Researcher: What is the target, and where on it does the binder sit?

Modeller: It is the small subunit of molybdopterin converting factor from Actinomycetes, a small protein whose C-terminal tail carries the sulfur used to build molybdopterin. The site joins that tail, P75 to A78, to a neighbouring surface containing F8, R6, L52, V70 and D72. Both the complexes and the verdicts on binding here are computed from models, not measured.

Researcher: These are the two starting sequences, each numbered straight along its chain, so the nanobody numbers follow no antibody scheme.
Target: MTVTVRYFAGARAAAGVDTENRDAATLDELVGQIVGDHGEKLERVLTACSFLVDGTTTRDRSLSLAPGTVVDVLPPFAGG
Starting nanobody: QVQLVESGGGLVQPGGSLRLSCAASGFTGIIEIMGWYRQAPGKQRELVARFAEGYGPIYADSVKGRFTISGDNAKNTVYLQMNSLKPEDTAVYYCNAILSDPEGPDVLFQYWGQGTQVTVSS

Structure prediction before any mutation:
């Protein structure tokens, strides 16, 4: 249910906060919420990003999120 | 140029302890994340622990309660204290650093150390 989102580097600047709690059951739902609340700057960062879900990298946005999961939001890595 | 220097690997008996260190140098940006990954023969590289200043550490389930990651930002160094070592912990341990450049483009730069061997054998 409740997950912790942690923002890094340009994603932090785009979101305007360091961390927040969200009530989302999947990564896709989480992404929709944070884009909806933080806007186009964060949406652009997320276009090519990878998410760290409890420290494990994923690009599968259908991934289920357990309560207490930590999701790190990172800008893209250099070199594509 | 950016360098990550690992130390502290070696041979230890089951139940023993080792402390790994990784010092970062040669960079001009901000260290966002430092961490330890490991790779055993025939397996994919996996996360062990990750450290980010201002946030709590993250551990792989297989090492929780046995390993502790800590950092010293004044020295740009991350440590991995490994206790209650098991043969399954045998691997090459790699330091990883993720850096940003606040004066440059909004992208991250990732660097790896050369690796340090940890062997747990009776």
């Amino acid at each position: 249910m409740t997950v912790t989102v942690r923002y890094f580097a340009g994603a932090r600047a785009a979101a305007g906060v360091d961390t927040e709690n969200r009530d989302a059951a999947t990564l896709d739902e989480l992404v929709g919420q944070i884009v909806g609340d933080h806007g186009e700057k964060l949406e652009r960062v997320l276009t090519a990003c990878s998410f760290l879900v409890d420290g494990t990298t994923t690009r599968d946005r259908s991934l289920s999120l357990a309560p207490g999961t930590v999701v790190d939001v990172l800008p893209p890595f250099a070199g594509g | 140029q950016v360098q990550l220097v690992e130390s502290g690997g070696g041979l230890v008996q089951p139940g023993g302890s080792l402390r790994l260190s990784c010092a970062a140098s040669g960079f001009t940006g901000i260290i966002e994340i430092m961490g330890w990954y490991r790779q055993a023969p025939g397996k994919q590289r996996e996360l062990v622990a990750r450290f980010a200043e201002g946030y709590g550490p993250i551990y792989a389930d297989s090492v929780k309660g046995r390993f502790t990651i800590s950092g010293d930002n004044a020295k740009n160094t991350v440590y991995l204290q490994m206790n209650s070592l098991k043969p399954e912990d045998t691997a090459v341990y790699y330091c990883n650093a993720i850096l940003s450049d606040p004066e440059g483009p909004d992208v991250l730069f990732q660097y790896w150390g050369q690796g340090t061997q940890v062997t747990v054998s009776s």

Modeller: In the starting model, the nanobody's CDR2 covers target R6 and F8, with Y55 central and R50 near both R6 and D72. CDR3 lies along the target's tail, where L108 touches L74, P75 and F77 and pairs backbone to backbone with P76 and A78. In CDR1, E32 forms a salt bridge with target R12, and I33 touches F8.

Researcher: Take the first mutant: I58A in CDR2 with L108V in CDR3. Both trim a greasy side chain. What happens?

Modeller: Predicted affinity rises, so both replacements are carried forward. A58 keeps contact with target V70 but loses R6, while V108 retains all of L108's contacts. Around them, E32 gives up its salt bridge with R12 and shifts from A9 to F8. Perhaps the smaller side chains simply fit more easily, though the pair can't be separated.

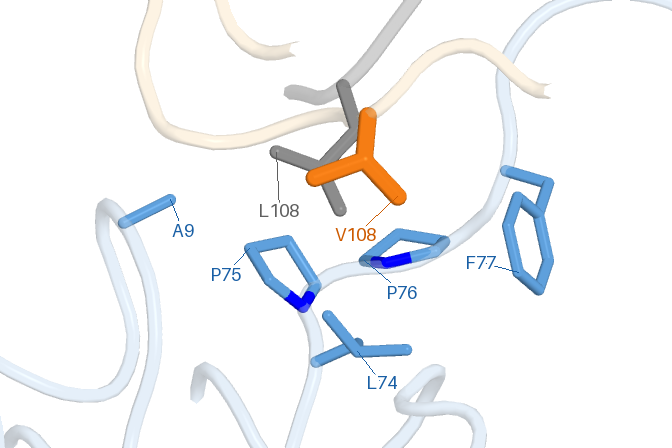
Close-up of L108V, old side chain gray and new one orange, with target residues A9, L74, P75, P76 and F77 in blue. Dashes in these pictures mark polar contacts in a single prediction; a bond that most other predictions lack is treated as absent in the text.

Researcher: Next, G56E in CDR2 and F109Y in CDR3. One adds a negative charge, the other a hydroxyl.

Modeller: Predicted affinity stays about level, and the best design so far is unchanged. E56 still makes the backbone hydrogen bond to target R6 that G56 made, and Y109 rests on A78 just as F109 did. With the existing contacts intact, a flat result is unsurprising.

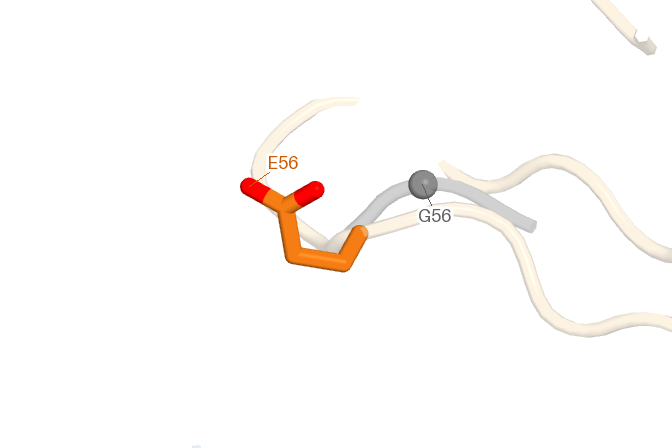
Close-up of G56E, with no target residue near enough to be drawn.

Researcher: Now a triple mutant: I33M in CDR1, with R50S and G56E in CDR2. R50 has salt bridges to target D54 and D72, but it also sits near R6.

Modeller: The combination is computed to be favorable, and all three replacements are kept. M33 holds the same contacts with target F8 and D72. S50 gives up R50's salt bridges and its bond to the backbone of V70, but gains a hydrogen bond to R6. Removing a positive charge from beside R6 may outweigh the lost bridges, although the three changes arrive together.

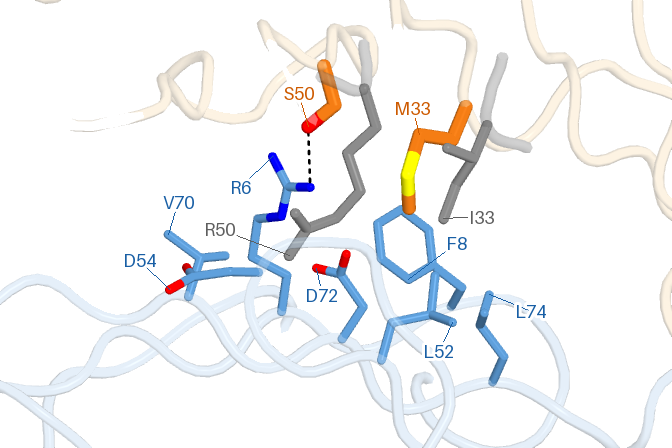
Close-up of R50S and I33M, with target residues R6, F8, L52, D54, V70, D72 and L74.

Researcher: What about M33F, P57R and D106G together? That puts an aromatic ring in CDR1, a charge in CDR2 and a glycine in CDR3.

Modeller: Predicted affinity falls, so none is adopted. F33 touches target L52 instead of F8 and D72. R57 finds no lasting partner, and G106 has no side chain to replace D106's hydrogen bond to the backbone of G10. S50 also loses its bond to R6. The loss of D106's polar group probably hurts, but the blame can't be divided.

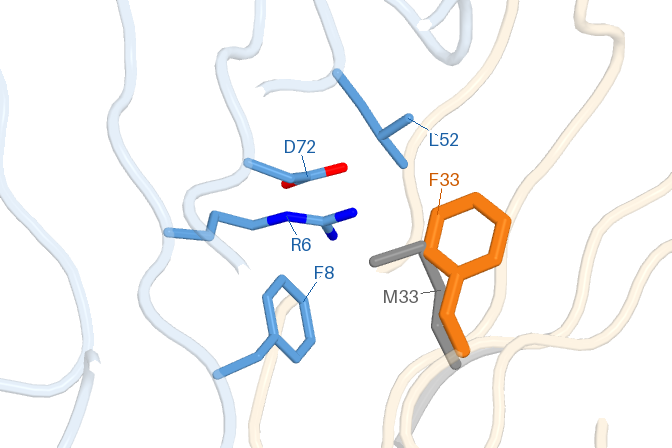
Close-up of M33F, with target residues R6, F8, L52 and D72.

Researcher: And M33G with V108K? One removes a side chain, and the other puts a positive charge where V108 meets the tail.

Modeller: This mutant is computed to be strongly unfavorable, and it is dropped. The model can't place it reliably against the target, so there are no new contacts to read. M33 had been covering target F8 and D72, and V108 had been against L74, P75 and F77. A charged lysine is a likely misfit among those nonpolar residues, but the glycine may matter as much.

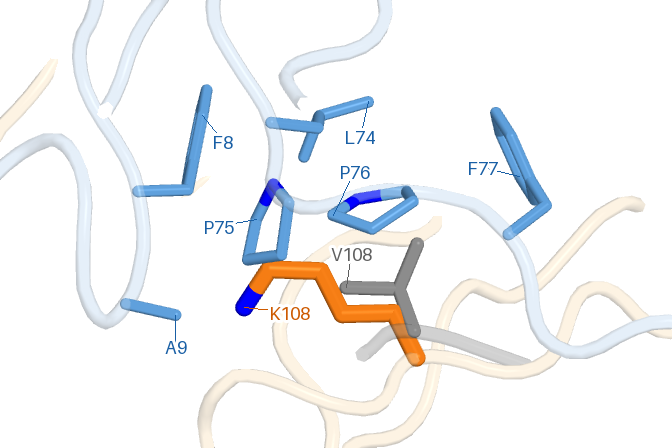
Close-up of V108K, laid onto the earlier design's pose, with target residues F8, A9, L74, P75, P76 and F77.

Researcher: Try E32M in CDR1 and Q110M in CDR3, two polar side chains exchanged for methionine.

Modeller: There is no real change in predicted affinity, and the best design so far stands. M32 keeps target F8 and trades A9 for P75, while M110 remains on F77. D106 loses its hydrogen bond to the backbone of G10, yet the prediction holds. Both positions seem able to meet this partly greasy surface with or without polarity.

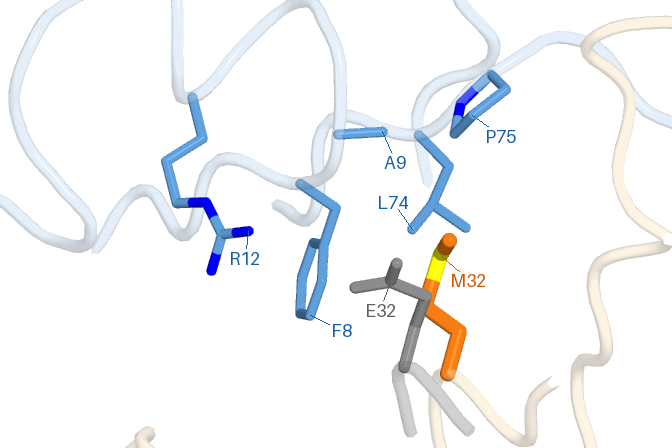
Close-up of E32M, with target residues F8, A9, R12, L74 and P75.

Researcher: Then M33L, I98V and S100Y, which reshape two hydrophobic side chains and add a large aromatic one in CDR3.

Modeller: Predicted affinity falls, and the three are set aside. L33 makes only slight contact with target F8 and D72, and V98 keeps F77 but loses L74. Y100 does gain A9 and P75, which evidently doesn't compensate. The weaker hydrophobic contact at 33 and 98 is a reasonable suspect, though no single replacement is isolated.

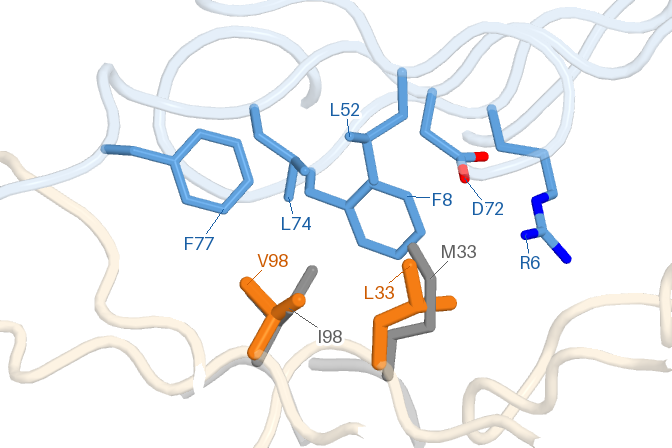
Close-up of M33L and I98V, with target residues R6, F8, L52, D72, L74 and F77.

Researcher: How does Y55R do alongside A58S and V107G? Y55 is the busiest residue in CDR2.

Modeller: As a set, they are computed to be unfavorable. R55 still reaches target R6, F8 and D18 and bonds to the backbone of Y7, but it loses T19 and now has its positive charge close to R12. S58 stays on V70, whereas G107 nearly loses the tail that V107 held at P76 and A78. Charge repulsion and the missing valine side chain could both contribute.

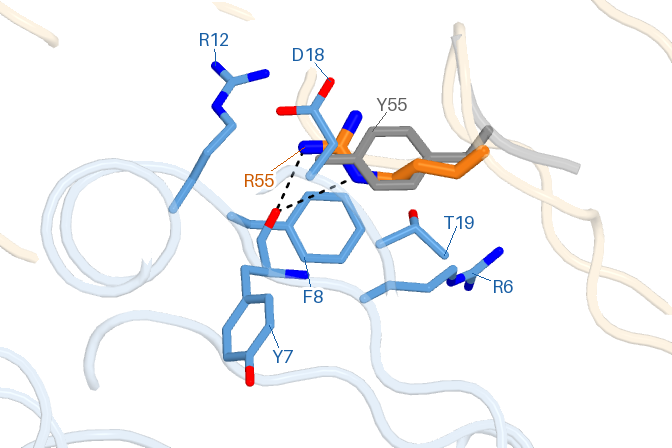
Close-up of Y55R, with target residues R6, Y7, F8, R12, D18 and T19.

Researcher: Suppose CDR2 goes back to earlier residues: S50R, E56G and A58I.

Modeller: Predicted affinity drops, so S50, E56 and A58 stay. R50 now rests on target G55 and no longer bonds to R6. G56 keeps its backbone bond to R6, and I58 actually touches more of the target, adding R6 and D54 to V70. More contact, then, doesn't mean a better prediction. Restoring a positive charge near R6 is one plausible cost.

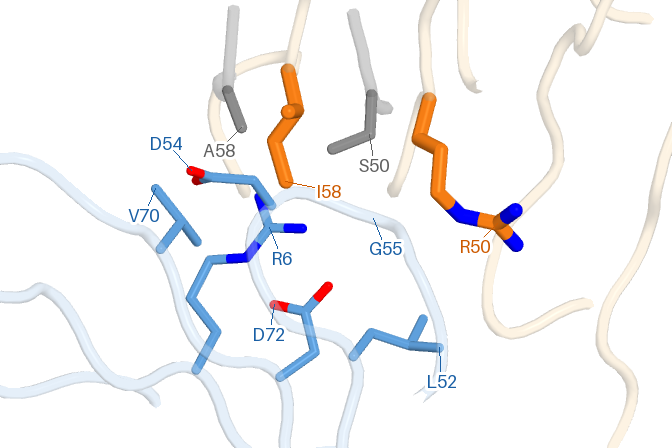
Close-up of A58I and S50R, with target residues R6, L52, D54, G55, V70 and D72.

Researcher: What if S50R is combined with V108L and F109Y in CDR3?

Modeller: A large fall in predicted affinity follows, and the mutant is rejected. L108 and Y109 show the same contacts with the tail as V108 and F109. R50, however, swaps its bond to target R6 for contact with L52, and A58 and I98 lose V70 and L74. Since F109Y made little difference beside G56E, suspicion falls on R50, L108 or the two together.

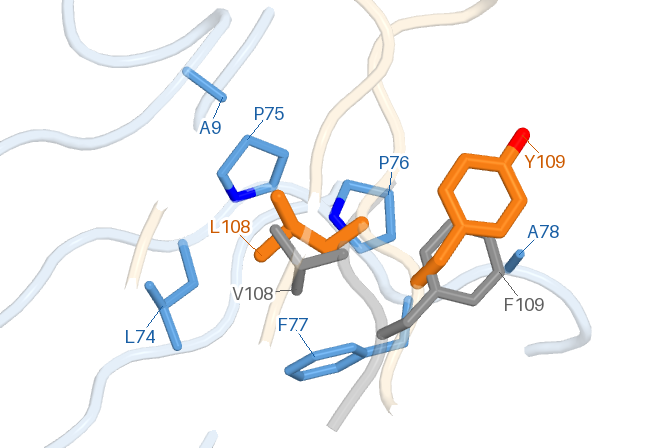
Close-up of V108L and F109Y, with target residues A9, L74, P75, P76, F77 and A78.

Researcher: F109Y again, this time with Q110M. Both sit at the end of CDR3.

Modeller: The prediction barely moves, and the best design so far remains in place. Y109 still touches target A78, and M110 still touches F77. Neither the added hydroxyl nor the loss of the amide alters a listed contact, which fits the neutral result.

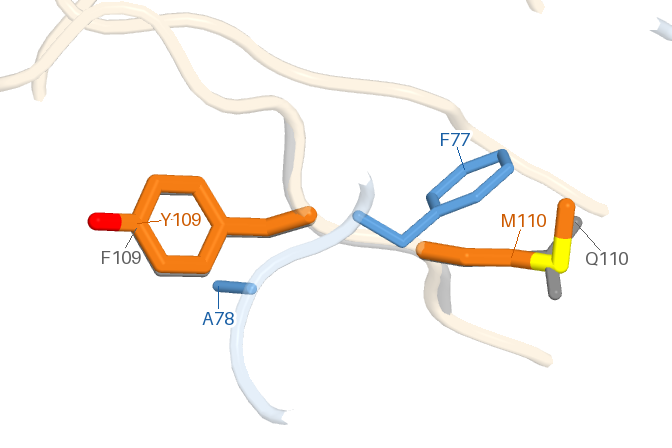
Close-up of F109Y and Q110M, with target residues F77 and A78.

Researcher: Consider M33I with E103Y. The first returns CDR1 to its starting residue, and the second changes a CDR3 residue that has no steady contact with the target.

Modeller: Predicted affinity is about the same, so M33 and E103 are retained. I33 covers target F8 and D72 as M33 does, and Y103 is as detached as E103 was. Two hydrophobic side chains of similar size appear interchangeable at 33.

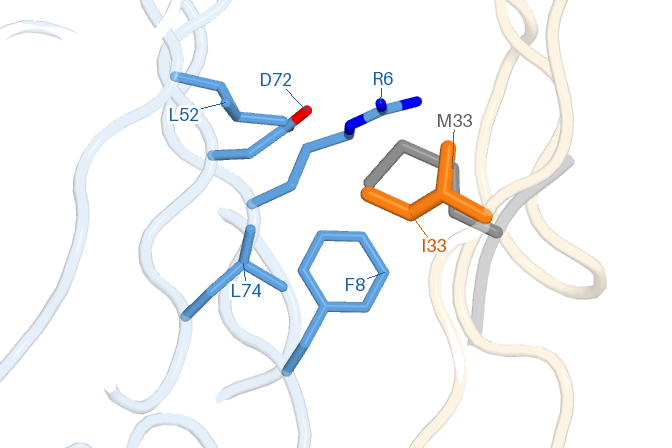
Close-up of M33I, with target residues R6, F8, L52, D72 and L74.

Researcher: E32M comes up again, now with P57S in CDR2.

Modeller: Once more the computed result is neutral, and neither replacement is taken up. M32 again touches target F8 and P75, and S57 only grazes R6, as P57 did. D106's bond to the backbone of G10 disappears here too, without a visible penalty.

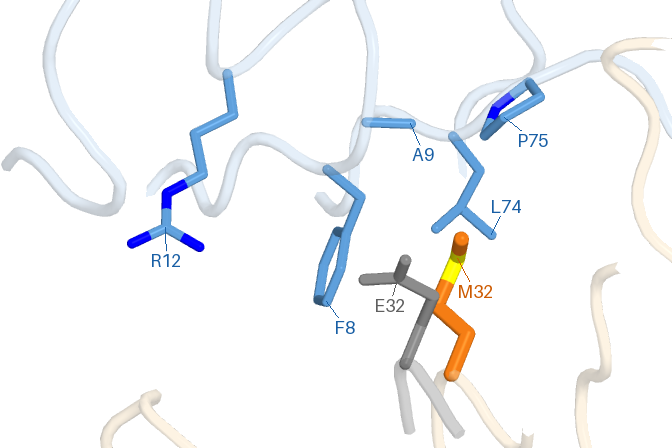
Close-up of E32M, with target residues F8, A9, R12, L74 and P75.

Researcher: What does Y55N do with D106R? One shrinks the central CDR2 side chain, and the other reverses a charge in CDR3.

Modeller: It is computed to be far less favorable, and both are discarded. N55 keeps target R6 and gains a hydrogen bond to T19, but loses F8, D18 and the bonds to R12 and the backbone of Y7. R106 loses the bond to the backbone of G10 and only brushes the tail. Asparagine is probably too small to cover what Y55 covered, though R106 may share the blame.

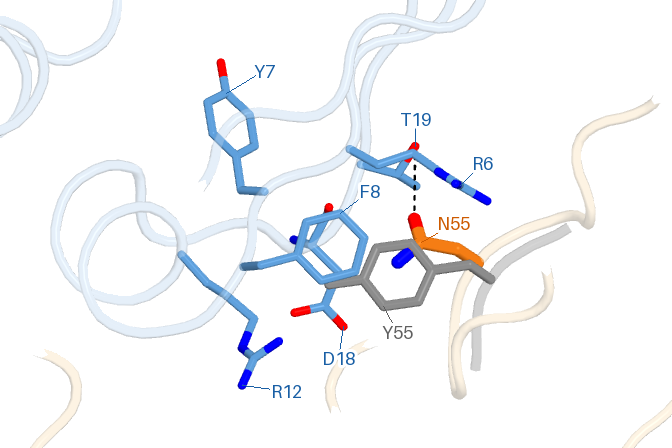
Close-up of Y55N, with target residues R6, Y7, F8, R12, D18 and T19.

Researcher: And M33I paired with V108L?

Modeller: Predicted affinity falls, leaving M33 and V108 in place. I33 keeps target F8 but loses D72, while L108 matches V108 contact for contact. Elsewhere, E32 loses F8 and I98 loses L74. Because M33I was neutral beside E103Y, L108 is the likelier problem, perhaps because its extra bulk disturbs its neighbours.

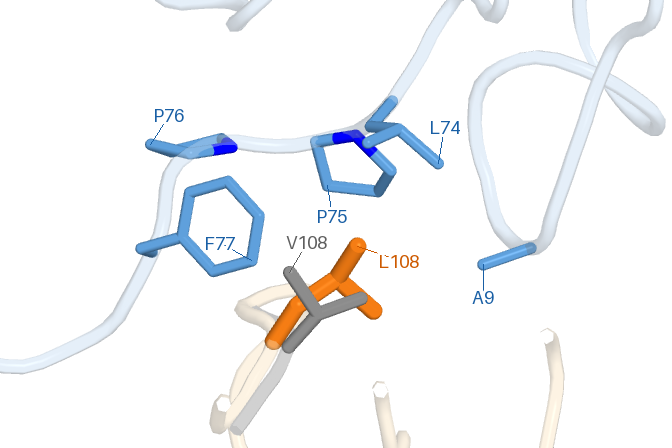
Close-up of V108L, with target residues A9, L74, P75, P76 and F77.

Researcher: Now Y55R with P57T, both in CDR2. Y55R has appeared before, but with different partners.

Modeller: This time predicted affinity rises, and both replacements join the best design so far. R55 keeps Y55's contacts with target R6, F8, D18 and T19 and its bond to the backbone of Y7. It exchanges the bond to R12 for a salt bridge with D18. T57 still only skims R6, while E56 gains a hydrogen bond to T4. The pairing of opposite charges at D18 probably helps, but T57's share is unknown.

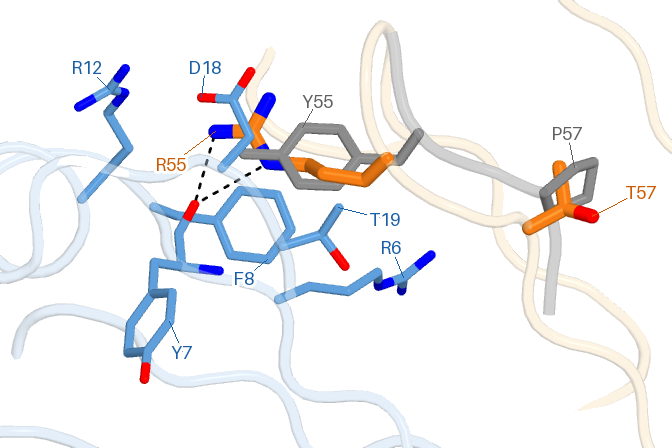
Close-up of Y55R and P57T, with target residues R6, Y7, F8, R12, D18 and T19.

Researcher: Which design is best overall?

Modeller: That last mutant, with predicted affinity far above the start. It carries I33M, R50S, Y55R, G56E, P57T, I58A and L108V.
Final nanobody: QVQLVESGGGLVQPGGSLRLSCAASGFTGIIEMMGWYRQAPGKQRELVASFAEGRETAYADSVKGRFTISGDNAKNTVYLQMNSLKPEDTAVYYCNAILSDPEGPDVVFQYWGQGTQVTVSS

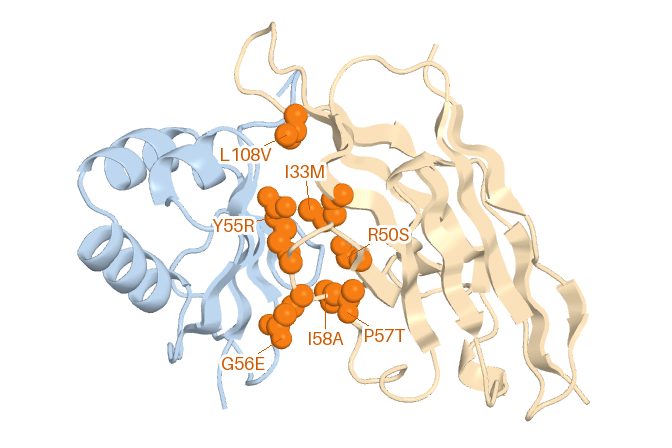
The whole final complex, target pale blue and binder pale orange, with the side chains that differ from the start as orange spheres.

Researcher: So what does this target want from a binder?

Modeller: Along the target's tail, the predictions favor a compact hydrophobic residue at 108. Valine does best there; leucine appears in two losing mutants and lysine in a badly losing one. I98 and V107 support it, and their trimmed versions occur only in losing combinations.

Against target F8 and D72, position 33 suits methionine or isoleucine. Glycine, phenylalanine and leucine all lost, though always in company. Near R6, a small polar serine at 50 looks safer than arginine, which was in both mutants that restored it and lost.

Position 55 needs reach. Arginine looks best when it pairs with D18, but it also lost in another combination, where it sat close to R12. Small A58 is favored within its combinations, even though isoleucine touches more. D106 is worth keeping, since glycine and arginine there came with losses, but its bond to G10 isn't indispensable.

Positions 32, 109 and 110 tolerate the swaps tried. Above all, avoid positive charge beside R6 or against the greasy tail, and don't take a longer list of contacts as proof of a better binder.